# Side-chain replacements in a minibinder against an Lcl C-terminal domain

The binder covers a surface of loops and short strands, rich in aromatic side chains and bordered by charged ones. This surface belongs to an Lcl C-terminal domain-containing protein from Alphaproteobacteria. Nothing here is measured: all structures and effects on binding are computed.

Target sequence: MTGFRATFLAGLMTVTAFLATPALAQGTTHMARDHLVIDLRFGIEWLRCTVGQVWNGTTCVGDVVRLDHEQIAIAISQAGEQLGEGWRLPTLDELEGLLCKHCEKLSYSRPRAMIDSDIFPETVSEPYWTGQQNGLSRRHYFSVNFFNGWTYGRFLPTQPLAVRLVRDRK

Starting binder, 84 residues: MSKISKEFYELAKELLFLIRGLDQKEMEKFFRKAIKDDEDYDLFMKFLNYGPPPIALERFSDEEKKKLIKIIKKVLKEMEKELK

The predicted pose of the binder on its target:
């Protein structure tokens, strides 16, 4: 599994370039470590792959699974058995923190998601669930759409959407 | 693909890529002015948030597509006025 950090040595050379642009380091601090991404801003860690995919040592492989909230509870239980306890849906702020609106390539056939694909490879350009209820419309939950970079608060929890799980560090 | 689905796909493609990555608050203010009916507005906003055109094509009924075709045409016409 240590081979996944070979990309980090190439990233270290990129870090030299980042020292010339320190403002980029203030908004998001993500460190990919095998199947996990450490998020220093929120003190959390992400599963690197979207639910349905598997980390193969280099990238996320397999088909994304779209889940409603009931199915997400099952996926969380399975992640707990396989990867340790504490997995959950992100909050709106946590998931918005992954957006990179300048990271996309515009193509209507297979547009890239608005996310750093070096950190989160094979993210689908679609809405992803949060666990955050819309206080103004309590039947609805927020989602973040990686196609257009928008937040939407009026999907019902029965709507199947893509999922990226997080857990608190420690 | 049905005639309705083909027309919906082409209009969805035109609109979704035209607005992609634009400021959400500004576009929502514009859309609320262009779309007065609450049910039409809610349907349109759901449409904007499903993802790229192939995903949108699969997620709506023919009746919803017919409504969206009318709404999208109106929105595109209003956008042409503002951009010209």

Helix 1 of the binder and the following loop lie against target Phe147. Helices 2 and 3 meet target Trp150, and helix 4 reaches target Glu126. Each mutant is built on and compared with the template, the best design up to that point. Replacements are always in the binder.

## Helix contacts across the site

The combination of Q24L in helix 2 with I55R and R59W in helix 4 is predicted to make the binder much looser than the template. Leu24 still touches target Trp150 but cannot reproduce the glutamine's hydrogen bond to the backbone of target Thr151. Arg55 turns a packing contact with target Glu126 into a salt bridge, yet sits near the like charge of target Arg66. Trp59 removes a similar charge pairing and rests on target Gln159. Helix 1 also loses contact with target Tyr108, so the drop has several possible sources.

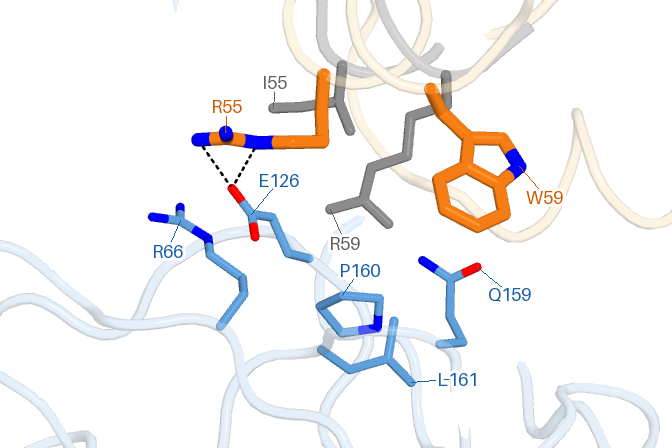
I55R and R59W near target Arg66, Glu126 and Gln159, with old side chains in gray, new ones in orange and target residues in blue. These views use one predicted model apiece and draw its polar contacts as dashes; a bond that most other predictions lack is treated as absent in the text.

Per the model, binding after F17Y in helix 1 and L48V in helix 3 moves upward. Tyr17 keeps the phenylalanine's contacts with target Pro111 and Phe147, though not with Tyr108. Like the leucine, Val48 lies against target Trp150 and bonds through its backbone to target Asn148. A backbone hydrogen bond appears between binder Gly21 and Asn148, suggesting that the loop settles better. This mutant becomes the template.

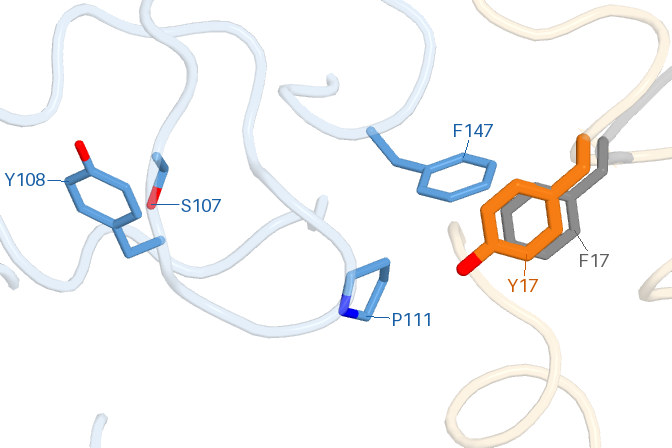
F17Y beside target Tyr108, Pro111 and Phe147.

## Around Trp150 and Phe147

After G21P in the loop following helix 1 and K46R in helix 3, the binder is predicted to bind more loosely. Proline has no amide hydrogen and restricts the backbone, which may explain why position 21 loses its bond to target Asn148 and binder Leu22 its backbone bond to target Trp150. Position 46 only grazes target Tyr152 as either lysine or arginine, so the proline is the likelier cause.

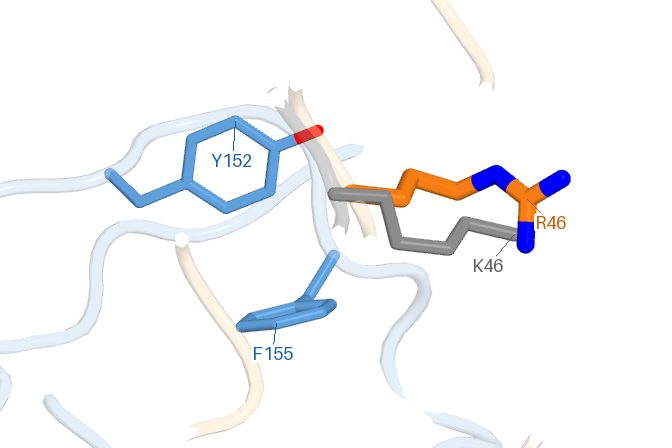
K46R near target Tyr152 and Phe155.

The variant with M45W in helix 3 and P52L in the loop beyond it is predicted to engage the target less strongly than the template. Trp45 reaches target Trp150 and Tyr152, where methionine only brushed Tyr152. However, Leu52 gives up the proline's contact with target Phe147, and binder Gly21 and Val48 lose their bonds to target Asn148. Added bulk or a less rigid loop could be disturbing the backbone fit.

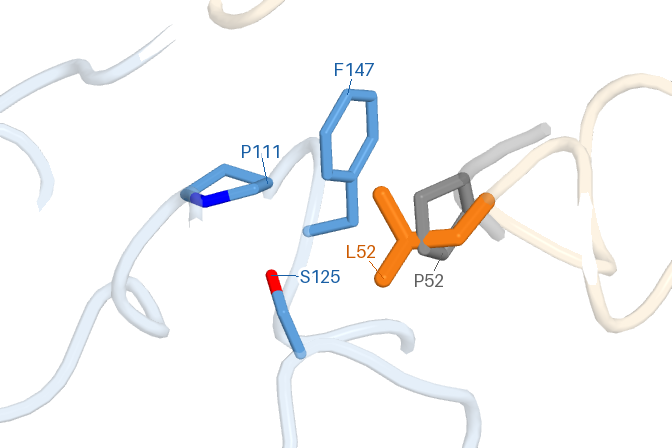
P52L near target Pro111, Ser125 and Phe147.

Y17L in helix 1, with L22W in the adjoining loop, is expected to make for a looser binder. Leu17 retains target Phe147 but loses Pro111, against which an aromatic ring can lie flat. Trp22 offers only the backbone bond to target Trp150 that leucine already made, and the bond from binder Gly21 to target Asn148 disappears.

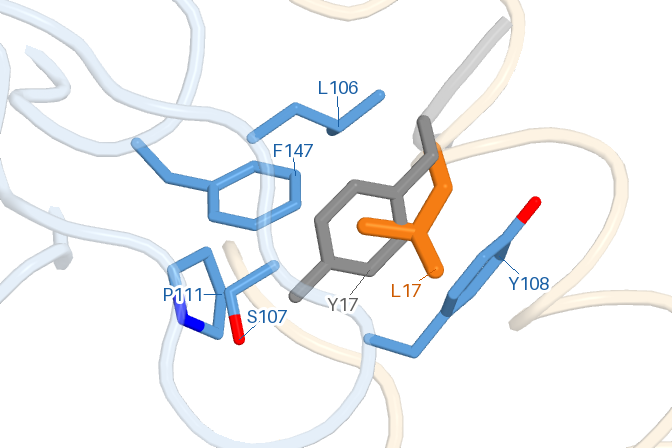
Y17L beside target Pro111 and Phe147.

Modelled binding after M27N in helix 2 and I55V in helix 4 moves downward. Position 27 still touches target Trp150 and position 55 still touches target Glu126, so the contacts do not explain the decline. Both side chains are shorter, and polar asparagine may cover an indole ring less well than methionine does.

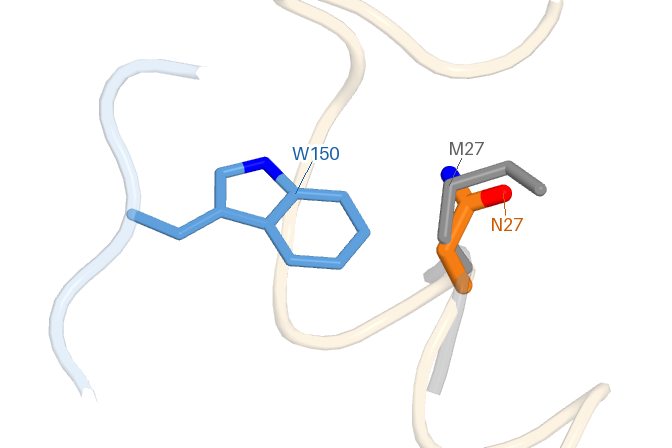
M27N beside target Trp150.

After Q24M in helix 2 and M45F in helix 3, the binder is predicted to bind far more loosely. Phe45 gains contact with target Trp150 and Tyr152, as tryptophan did. Met24 stays on Trp150 but lacks the amide that bonds to the backbone of target Thr151. Loss of this bond also accompanied the large drop with Leu24, which suggests that it matters, although neither mutant isolates it.

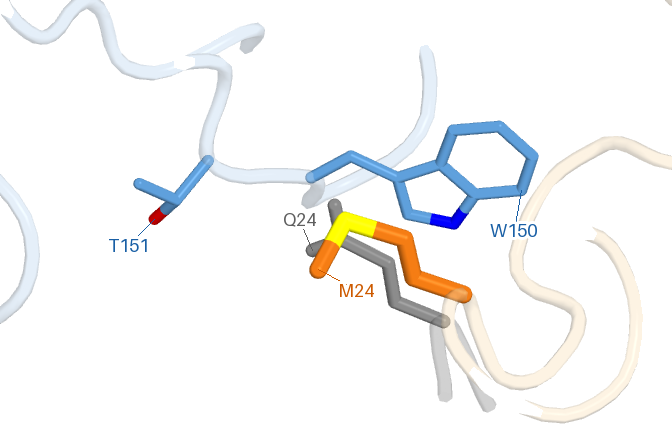
Q24M beside target Trp150 and Thr151.

## The end of helix 1 and its loop

The variant combining Y17R in helix 1, R20K in the loop and N49Q in helix 3 is expected to engage the target much less strongly. Arg17 abandons target Pro111 and Phe147. Lys20 forms a salt bridge with target Glu104 and keeps the arginine's bond to the Phe147 backbone, but loses the bond to the backbone of target Arg112. Binder Leu16 leaves Phe147, and binder Gly21 and Val48 release target Asn148. Gln49 adds a hydrogen bond to target Asn145 and contacts with target Trp150 and Phe155, apparently too little to offset the uncovering of Phe147.

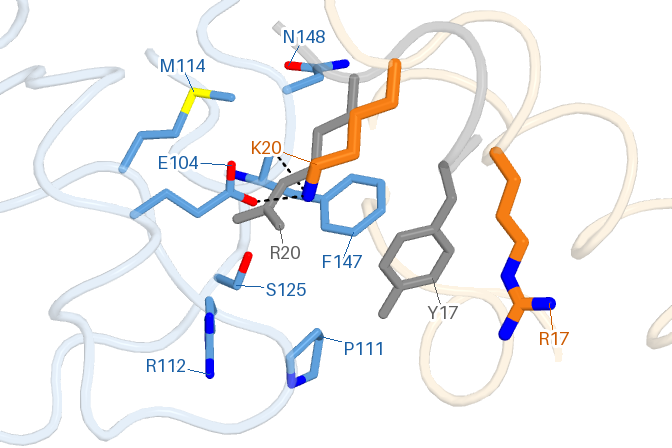
R20K and Y17R near target Glu104, Pro111, Arg112 and Phe147.

Together, R20M and D23Q in the loop and Q24M in helix 2 are predicted to make the binder much looser. The mutant cannot be placed reliably on the target, so its contacts are unknown. Asp23 only skims target Trp150 in the template, whereas Arg20 and Gln24 bond to the target backbone through polar groups that methionine lacks. Their removal is the more plausible cause.

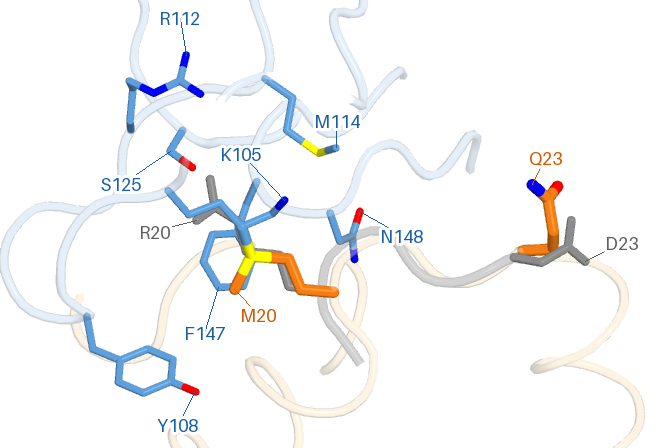
R20M and D23Q with target Arg112, Phe147 and Asn148.

Per the model, binding after R20E in the loop and Q24F in helix 2 falls sharply. Again no dependable bound arrangement emerges. Glutamate cannot donate hydrogen bonds to backbone carbonyls as arginine can, and it would bring negative charge toward target Glu104. Phenylalanine has no group with which to bond to target Thr151.

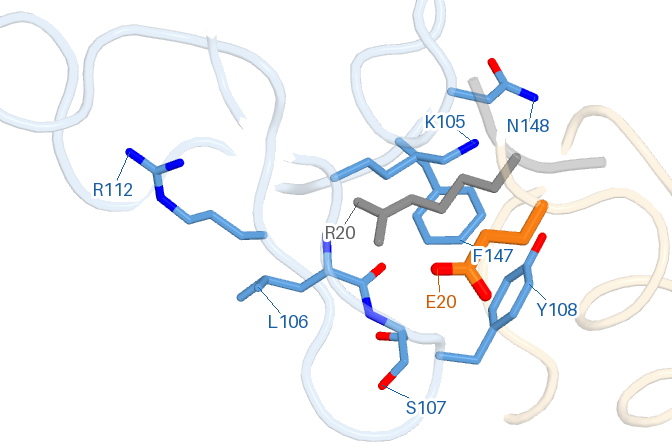
R20E with target Arg112, Phe147 and Asn148.

After R20K in the loop and Y50F in helix 3, the binder is expected to bind about as before, and the template is retained. Lys20 touches target Phe147, bonds to its backbone and pairs with target Glu104, perhaps compensating for the lost bond to target Arg112. Phe50 stays against target Phe155 and Gln159 without the hydroxyl that bonded to Gln159. The bond from binder Gly21 to target Asn148 also goes, so it appears dispensable here. Lysine's tolerance suggests that R20K alone does not account for the earlier drop with Y17R and N49Q.

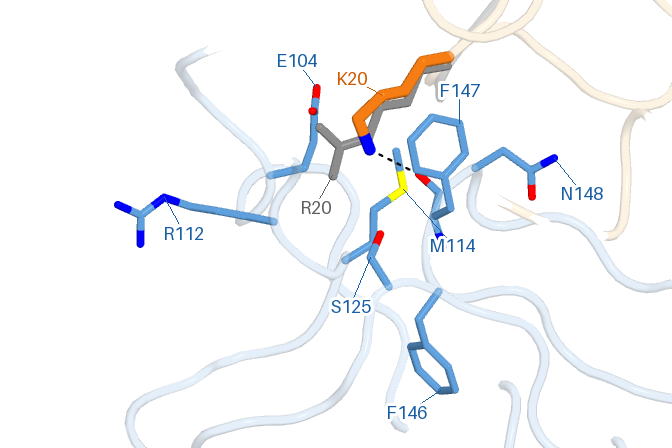
R20K among target Glu104, Arg112 and Phe147.

The variant carrying Y17V in helix 1 and R20Y in the loop is predicted to engage the target far less strongly. Val17 touches target Leu106 in place of Pro111 and Phe147. Tyr20 lies against target Lys105, Leu106, Met114 and Phe147 but makes none of the arginine's backbone bonds, and binder Gly21 releases target Asn148. The new packing seems a poor substitute for the ring at 17 and the charged donor at 20.

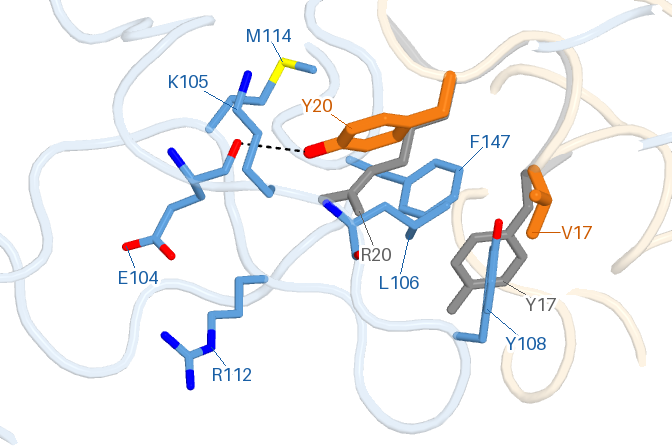
R20Y and Y17V near target Lys105, Leu106, Met114 and Phe147, with the old binder laid onto the new pose.

L16Y in helix 1, with L22Q in the loop, is expected to yield a looser binder. Tyr16 touches target Phe147 as leucine did, and Gln22 keeps the backbone bond to target Trp150. Binder Gly21 loses target Asn148, while binder Gly51 gains a bond to target Asn145 and binder Pro52 reaches target Glu126. These offsetting shifts leave the decline unexplained.

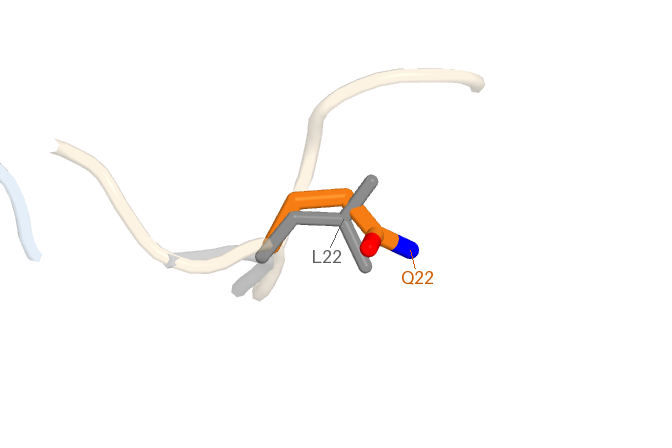
L22Q, with no target residue close enough to be drawn.

## Helices 3 and 4

Modelled binding after L22K in the loop, N49H in helix 3 and I55L in helix 4 moves upward. His49 preserves the backbone bond to target Asn145 and the contact with target Tyr152, and its ring adds target Trp150. Leu55 extends from target Glu126 to Pro127, while Lys22 keeps the backbone bond to Trp150. Binder Pro52 and Pro53 gain Glu126 and target Phe147, respectively. Broader packing may underlie the gain, though no single replacement can be credited. All three pass into the template.

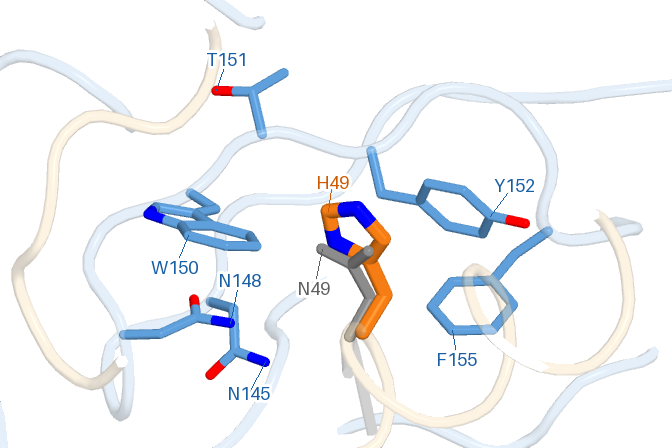
N49H among target Asn145, Trp150, Tyr152 and Phe155.

After D42E in helix 3 and P54E in helix 4, the binder is predicted to bind tighter. Asp42 has no lasting contact, but the longer glutamate forms a salt bridge with target Arg154. Binder His49 also picks up target Phe155. Position 54 has no persistent target contact before or after, so the salt bridge is the simplest explanation, although an indirect effect of Glu54 remains possible. This mutant becomes the template.

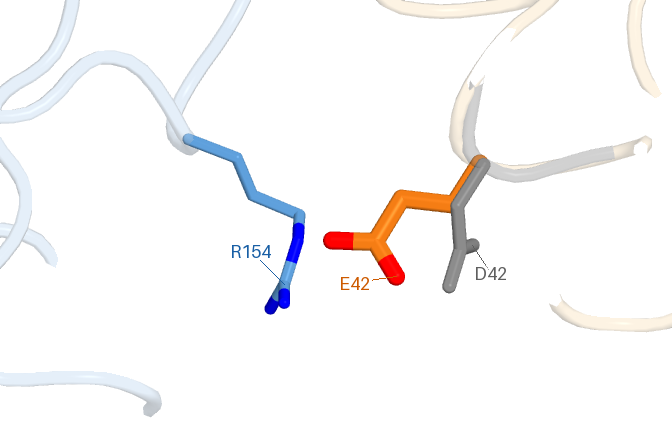
D42E beside target Arg154.

The variant with H49W in helix 3 and L55F in helix 4 is expected to engage the target much less strongly. Trp49 keeps target Asn145, Trp150 and Tyr152 but loses Phe155. Phe55 adds target Leu161 to Glu126 and Pro127, while binder Arg59 loses a hydrogen bond to the backbone of target Pro160. The larger rings may displace the helices, but these modest contact changes only partly explain so large a drop.

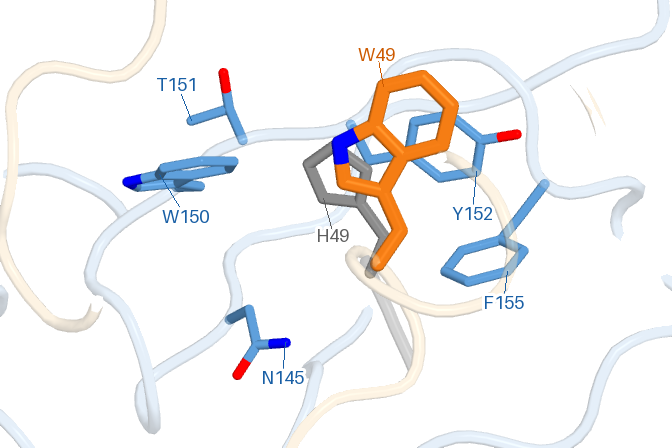
H49W among target Asn145, Trp150, Tyr152 and Phe155.

## The resulting interface

The best design carries F17Y, L22K, D42E, L48V, N49H, P54E and I55L. It has a confidently modelled interface and is predicted to bind far better than the starting binder.

Final sequence: MSKISKEFYELAKELLYLIRGKDQKEMEKFFRKAIKDDEDYELFMKFVHYGPPELALERFSDEEKKKLIKIIKKVLKEMEKELK

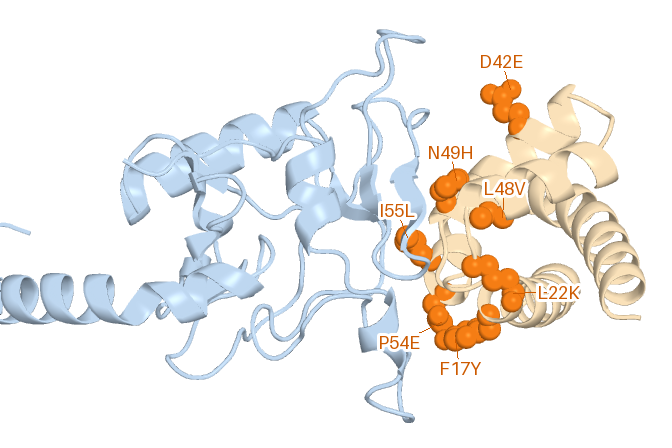
The whole final complex, with the target in pale blue, the binder in pale orange and side chains that differ from the start as orange spheres.

The predictions favor close packing around target Phe147 and Trp150, secured by hydrogen bonds to the neighboring target backbone. Near Phe147, they favor an aromatic residue at binder position 17, leucine at 16, proline at 52 and a long, positive side chain at 20, either arginine or lysine. Near Trp150, they favor Gln24 for its bond to target Thr151, with Met27 and Val48 against the ring, Gly21 in the loop and a compact histidine at 49. At the edges, they favor Glu42 opposite target Arg154 and Leu55 over target Glu126 and Pro127.

Because the replacements come in groups, these preferences remain inferences. The predictions argue against nonpolar residues at 24, loss of the positive charge at 20 or the ring at 17, proline at 21, and large aromatic side chains at 45 or at 49 and 55 together.